Engineer: A tryptophan sits in a loop at the heart of this site, among lysines and arginines. The target is a histidine phosphatase family protein from Neptunomonas, and the binder is a 91-residue minibinder.

Target sequence: MRLLTLVRHAKSSWKDPDLTDYERPLNKRGRRDLPHAAQRCKAQLPPPDIIIASGAVRTWITATAIHQHFGLAVPLIEDDSLYLASAEAMAALLMGQSDHHVMLVGHNPGLTELVYALSGEALDKFPTSAILHLHLNLDDWADLHLDCGIISHFDYPKLHK

Starting binder: MSEELTFEELEEILDSVDPSNENAVLLAMQIAEYVEDDDPDFADRINARGQKAYKKLSPEQKAAYKEKAPILEDDSLEALVALIEYVQSVQ

How do they meet?

Analyst: Every structure here, and every gain, loss or tie, is a computational estimate rather than a measurement. The binder's second and third helices gather around target Trp14, while its Glu36 and Asp37 face the target's positive charges. Its fourth helix lies against target Lys15, Pro17 and Asp18. Each step is compared with the baseline, the best design so far.

Engineer: Does changing binder Ala32 to Lys and Tyr54 to Pro enhance binding?

Analyst: No, predicted binding falls sharply. Ala32 rests against target Trp14, and Tyr54 against target Pro17 and Asp18. The variant has no reliable placement, so its contacts are unknown. Lysine may crowd the tryptophan, or proline may disrupt the third helix.

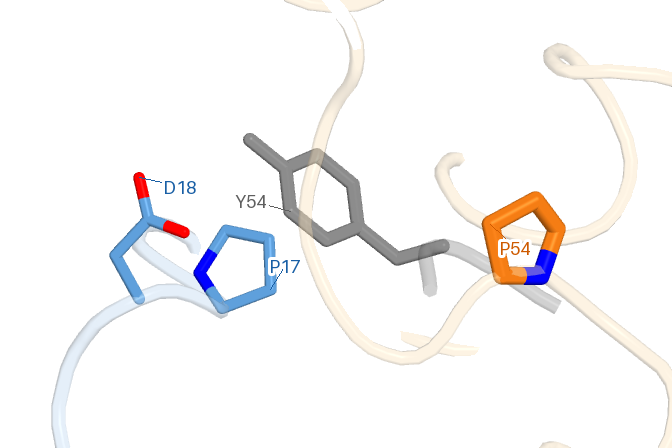
Tyr54 to Pro, overlaid on the earlier pose near target Pro17 and Asp18, with the old side chain gray, the new one orange and target residues blue. Each close-up shows one of several predicted models, with close polar atoms joined by dashes; some don't hold up in repeat predictions, and the text doesn't count them.

Engineer: Is the binder improved by Asp41 to Glu with Ala53 to Val?

Analyst: It appears so, by a large predicted margin, and both join the baseline. In the third helix, position 41 touches target Pro109 before and after, while 53 has no lasting contact. Binder Glu36 gains a hydrogen bond to target Ser12, and binder Ala43 now meets the tryptophan, though some salt bridges go. The helices may seat better, but neither change can be credited alone.

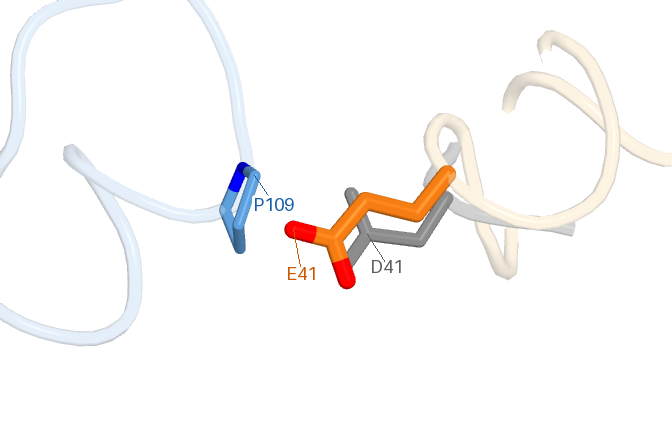
Asp41 to Glu, beside target Pro109.

Engineer: True or false: with Glu67 to Lys, the binder holds less tightly than the baseline.

Analyst: False; predicted binding is roughly equal, and the baseline stands. This fourth-helix position keeps no regular contact with the target under either charge.

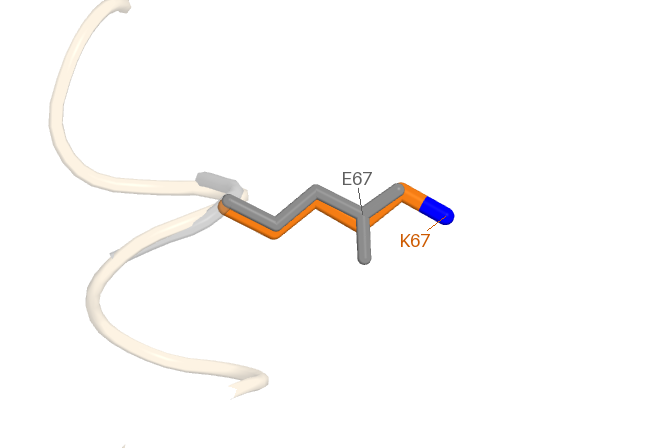
Glu67 to Lys, with no target residue close enough to draw.

Engineer: Does Met29 to Thr make the association less stable?

Analyst: Yes, much less stable in the model. Methionine, in the second helix, lies against target Trp14. Threonine touches both that ring and target Lys15, but binder Ala32 loses the ring. Threonine's branched side chain is generally a poorer fit for helices, which may matter here.

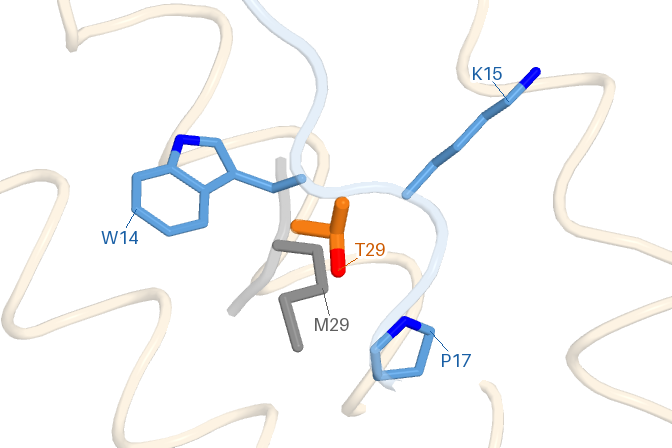
Met29 to Thr, near target Trp14, Lys15 and Pro17.

Engineer: Is Asp44 to Arg good or bad news for binding?

Analyst: Good news: predicted binding rises, and Arg44 enters the baseline. The aspartate, in the third helix, sits near the similarly charged target Asp21. Arginine reaches along target Trp14, Asp21 and Leu84. Relieved repulsion and added packing probably outweigh its closeness to the positive target Arg58.

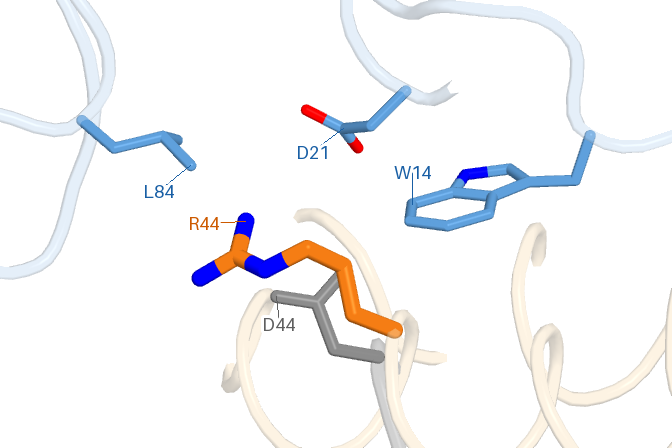
Asp44 to Arg, with target Trp14, Asp21 and Leu84.

Engineer: With Met29 to Thr on this new baseline, does the binder hold on more firmly?

Analyst: No, less firmly by prediction, so methionine stays. It now spans target Trp14, Lys15 and Pro17, whereas the shorter threonine misses the proline.

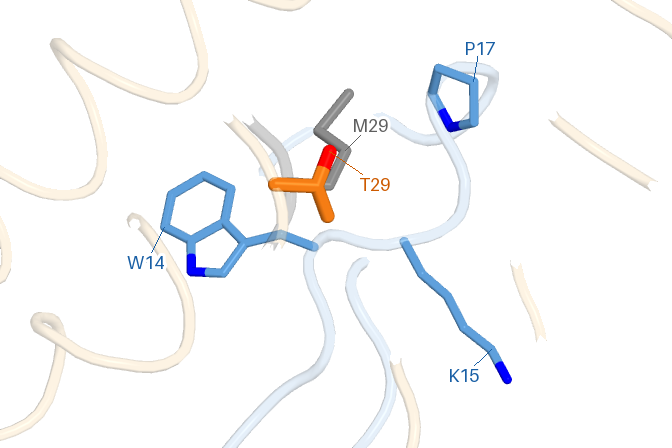
Met29 to Thr, beside target Trp14, Lys15 and Pro17.

Engineer: Does Ser20 to Thr enhance binding?

Analyst: No, computed binding is essentially unaltered, and serine remains. Neither side chain in this binder loop steadily engages the target.

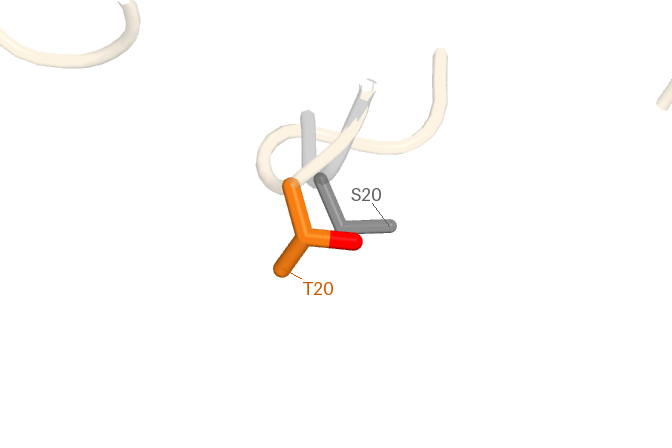
Ser20 to Thr, with no target residue within drawing range.

Engineer: Is the binder improved by Glu33 to Asp with Gln51 to Tyr?

Analyst: It appears not; the prediction hardly moves, and neither is kept. Asp33 retains hydrogen bonds to target Lys11 and Trp14, trading target Asn27 for a salt bridge to Lys15. Tyr51 still touches target Pro17 but lacks glutamine's hydrogen bonds to that loop's backbone. Gains and losses may cancel.

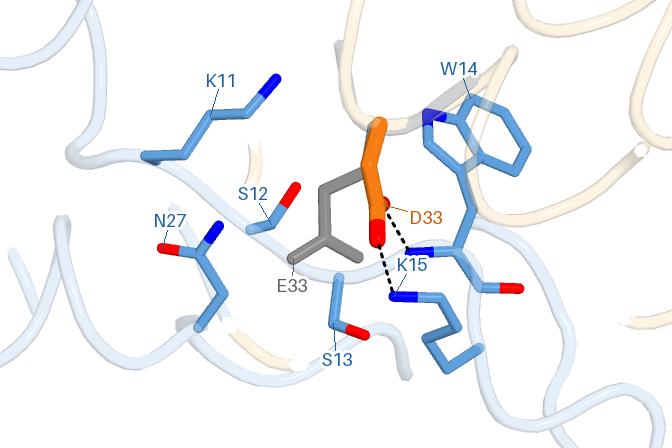
Glu33 to Asp, among target Lys11, Trp14, Lys15 and Asn27.

Engineer: True or false: Asp37 to Thr loosens binding.

Analyst: True, the modelled binding is far weaker. From the second helix, aspartate pairs with target Lys11, touches Pro127 and hydrogen-bonds to Thr128. Threonine keeps only a backbone hydrogen bond to target Arg8, and the binder shifts position. The carboxylate seems to act as an anchor.

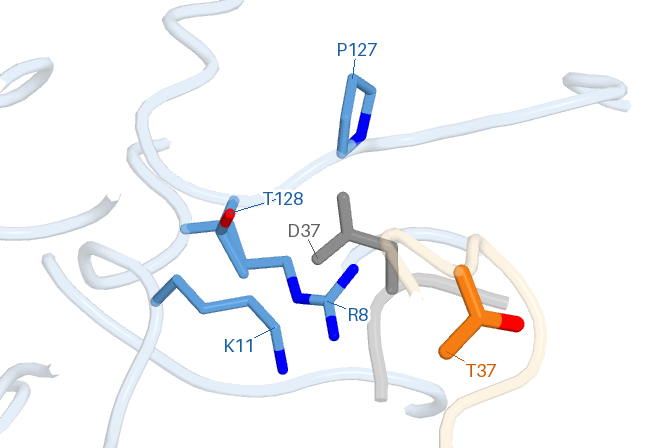
Asp37 to Thr, with target Arg8, Lys11, Pro127 and Thr128.

Engineer: Do Ala43 to Gln and Asn47 to Gln make the association less stable?

Analyst: Yes, predicted stability drops steeply. Both third-helix positions touch target Trp14 before and after, but binder Glu36 loses hydrogen bonds to target Arg8 and Ser12. Longer side chains may disturb the fit around the ring, though this step cannot separate the two.

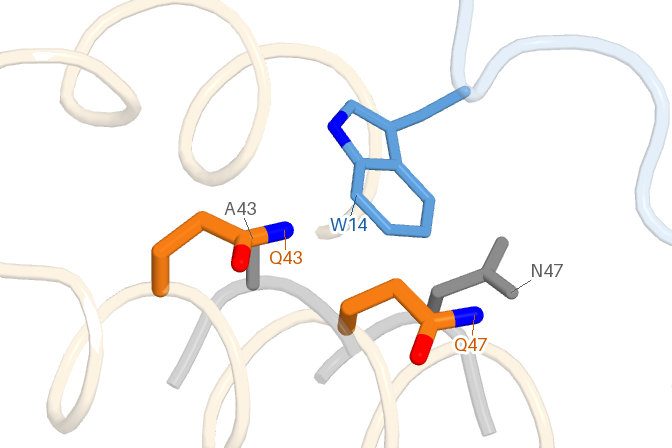
Ala43 to Gln and Asn47 to Gln, around target Trp14.

Engineer: What is the news for Tyr34 to His with Glu36 to Met?

Analyst: Predicted binding suffers badly. Tyr34 only grazes target Lys11, and histidine has no stable contact. Glu36 forms salt bridges with target Lys11 and Arg24 and hydrogen bonds with Ser12 and Trp14. Methionine still packs there but loses those bonds, making it the likelier cause, although it is not tested alone.

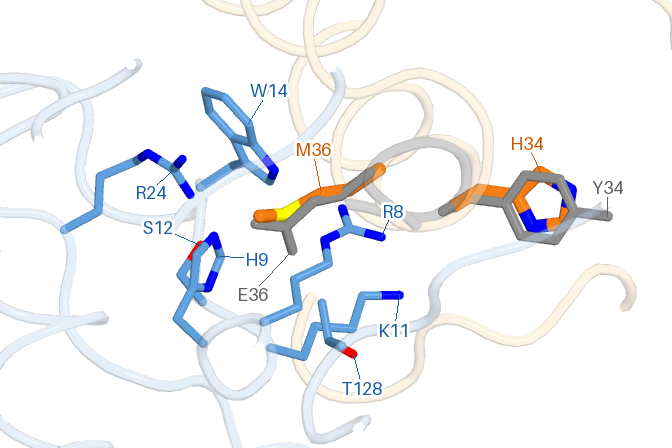
Glu36 to Met and Tyr34 to His, near target Lys11, Ser12, Trp14 and Arg24.

Engineer: With Pro70 to Ala, does the binder hold on more firmly?

Analyst: Yes, more firmly in the model, and Ala70 joins the baseline. Neither residue has a steady target partner, but alanine may suit the fourth helix better. Elsewhere, binder Gln30 gains a hold on target Lys15, while binder Met29 leaves the tryptophan and Glu36 loses its hydrogen bond to it. The contacts alone do not explain the gain.

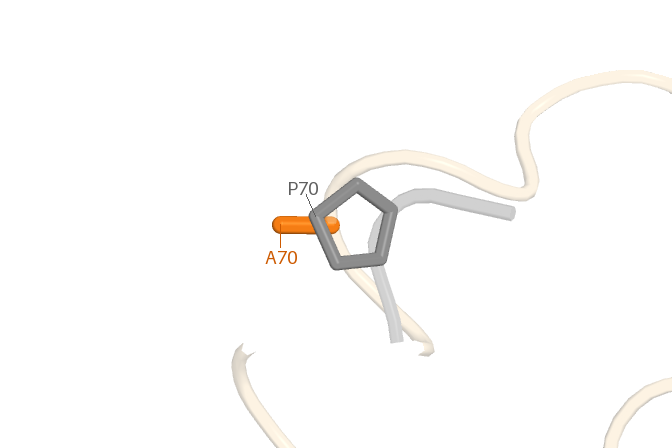
Pro70 to Ala, with no target residue near enough to show.

Engineer: Does Ala43 to Glu enhance binding?

Analyst: No, it reduces predicted binding. Glutamate keeps alanine's contact with target Trp14 and adds a hydrogen bond. However, binder Glu36 loses its packing on that ring, and binder Asp37 its salt bridge to target Lys11. A new bond can apparently cost more than it brings.

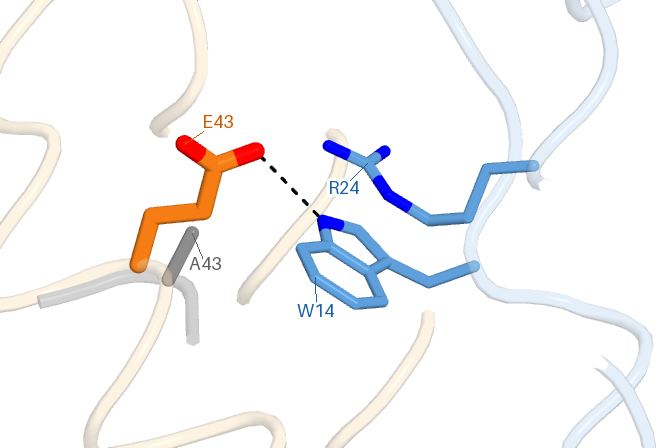
Ala43 to Glu, beside target Trp14 and Arg24.

Engineer: Is the binder improved by Asp37 to Asn with Tyr65 to Asp?

Analyst: It appears not; computed binding worsens. Neutral Asn37 still hydrogen-bonds to target Thr128 but loses the salt bridge to Lys11. In the fourth helix, Tyr65 bonds to the backbone of target Lys15 and leans on Pro17, which Asp65 merely brushes. Either loss could contribute.

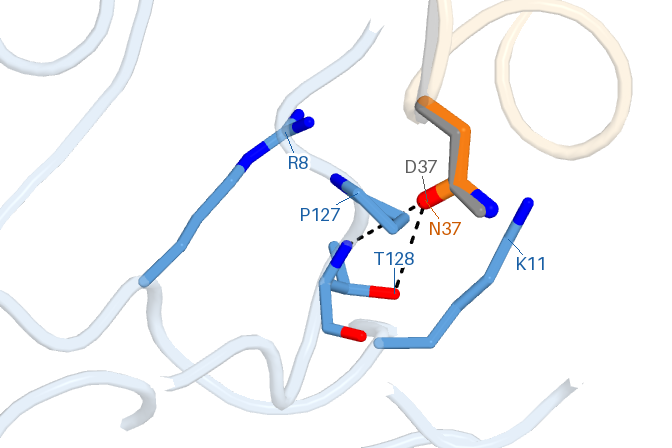
Asp37 to Asn, with target Arg8, Lys11, Pro127 and Thr128.

Engineer: True or false: Lys66 to Asn with Glu73 to Gln weakens binding.

Analyst: False; expected binding is about equal, and the baseline stays. Position 66 gives up its salt bridge to target Asp18. Loop position 73 gives up its bridge to target Arg31 while still touching Lys28. These pairs seem dispensable, or are offset by contacts gained elsewhere.

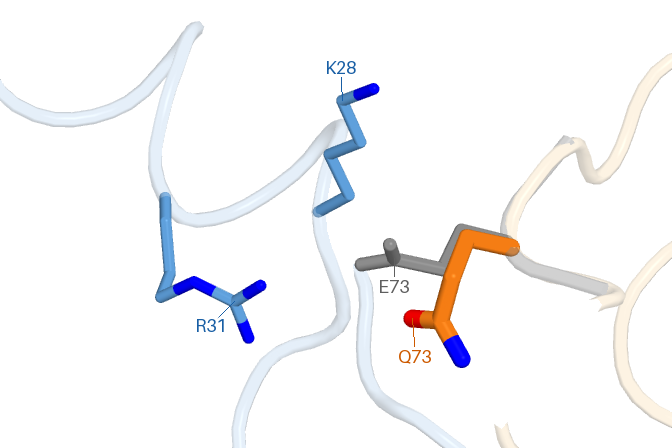
Glu73 to Gln, near target Lys28 and Arg31.

Engineer: Do Met29 to Trp and Glu73 to Asp make the association less stable?

Analyst: Yes, it is predicted to be less stable. Trp29 adds target Trp14 to methionine's contact with Lys15, but binder Gln30 loses that lysine. Asp73 drops the bridge to target Arg31. Since the previous step tolerates losing that bridge, bulk at 29 is a plausible but unproven cause.

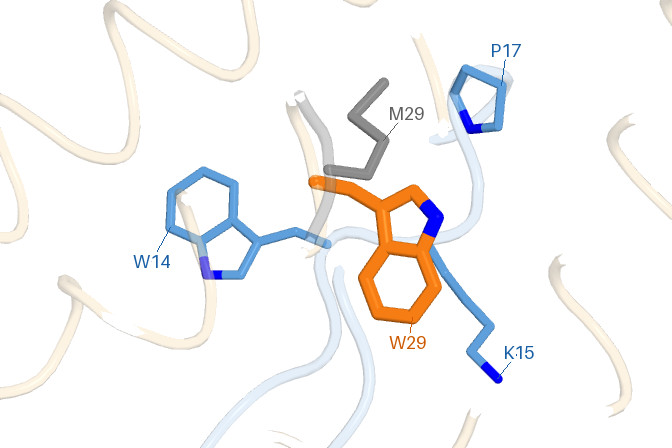
Met29 to Trp, with target Trp14, Lys15 and Pro17.

Engineer: Is Gln30 to His with Ala43 to Ser good or bad news?

Analyst: Bad news: modelled binding declines. Like the residues they replace, His30 touches and hydrogen-bonds to target Lys15, and Ser43 meets target Trp14. The contacts leave the decline unexplained.

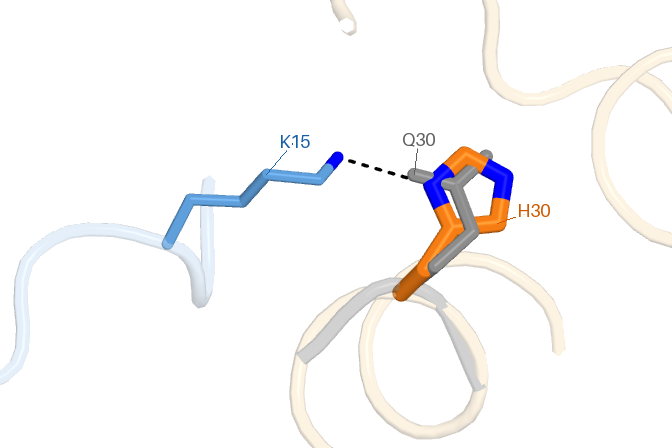
Gln30 to His, beside target Lys15.

Engineer: Which design comes out best overall?

Analyst: The one carrying Asp41 to Glu, Ala53 to Val, Asp44 to Arg and Pro70 to Ala. It is predicted to bind far better than the start, with a confidently modelled interface.

Final binder: MSEELTFEELEEILDSVDPSNENAVLLAMQIAEYVEDDDPEFARRINARGQKVYKKLSPEQKAAYKEKAAILEDDSLEALVALIEYVQSVQ

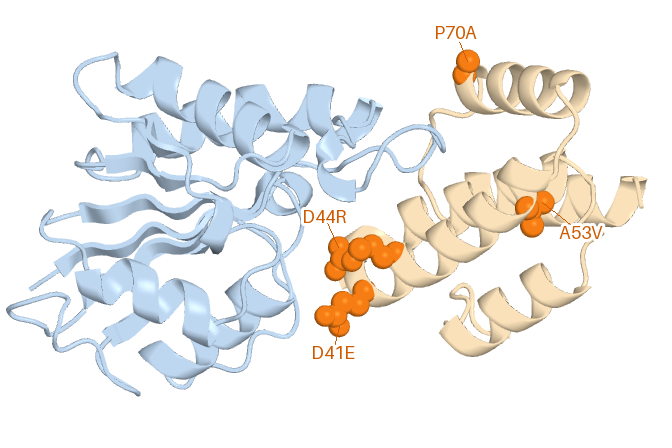
The final complex, with the target pale blue, the binder pale orange and side chains that differ from the start as orange spheres.

Engineer: So what does this target want from a binder?

Analyst: The predictions favor acidic side chains at binder positions 36 and 37, facing target Arg24 and Lys11. Around target Trp14 they favor small, nonpolar Ala43 and long, positive Arg44, alongside Ala32, Glu33 and Asn47, which are only varied in paired changes. Binder Met29, Gln30, Tyr54 and Tyr65 cover target Lys15 and Pro17. Alanine is preferred to proline at 70, and Glu41 and Val53 are favored as a pair.

They argue against removing the charge at 37, placing an acid at 44, using threonine at 29, or making 43 larger or more polar. Extra contacts with the tryptophan do not ensure stronger predicted binding, so check what each one displaces.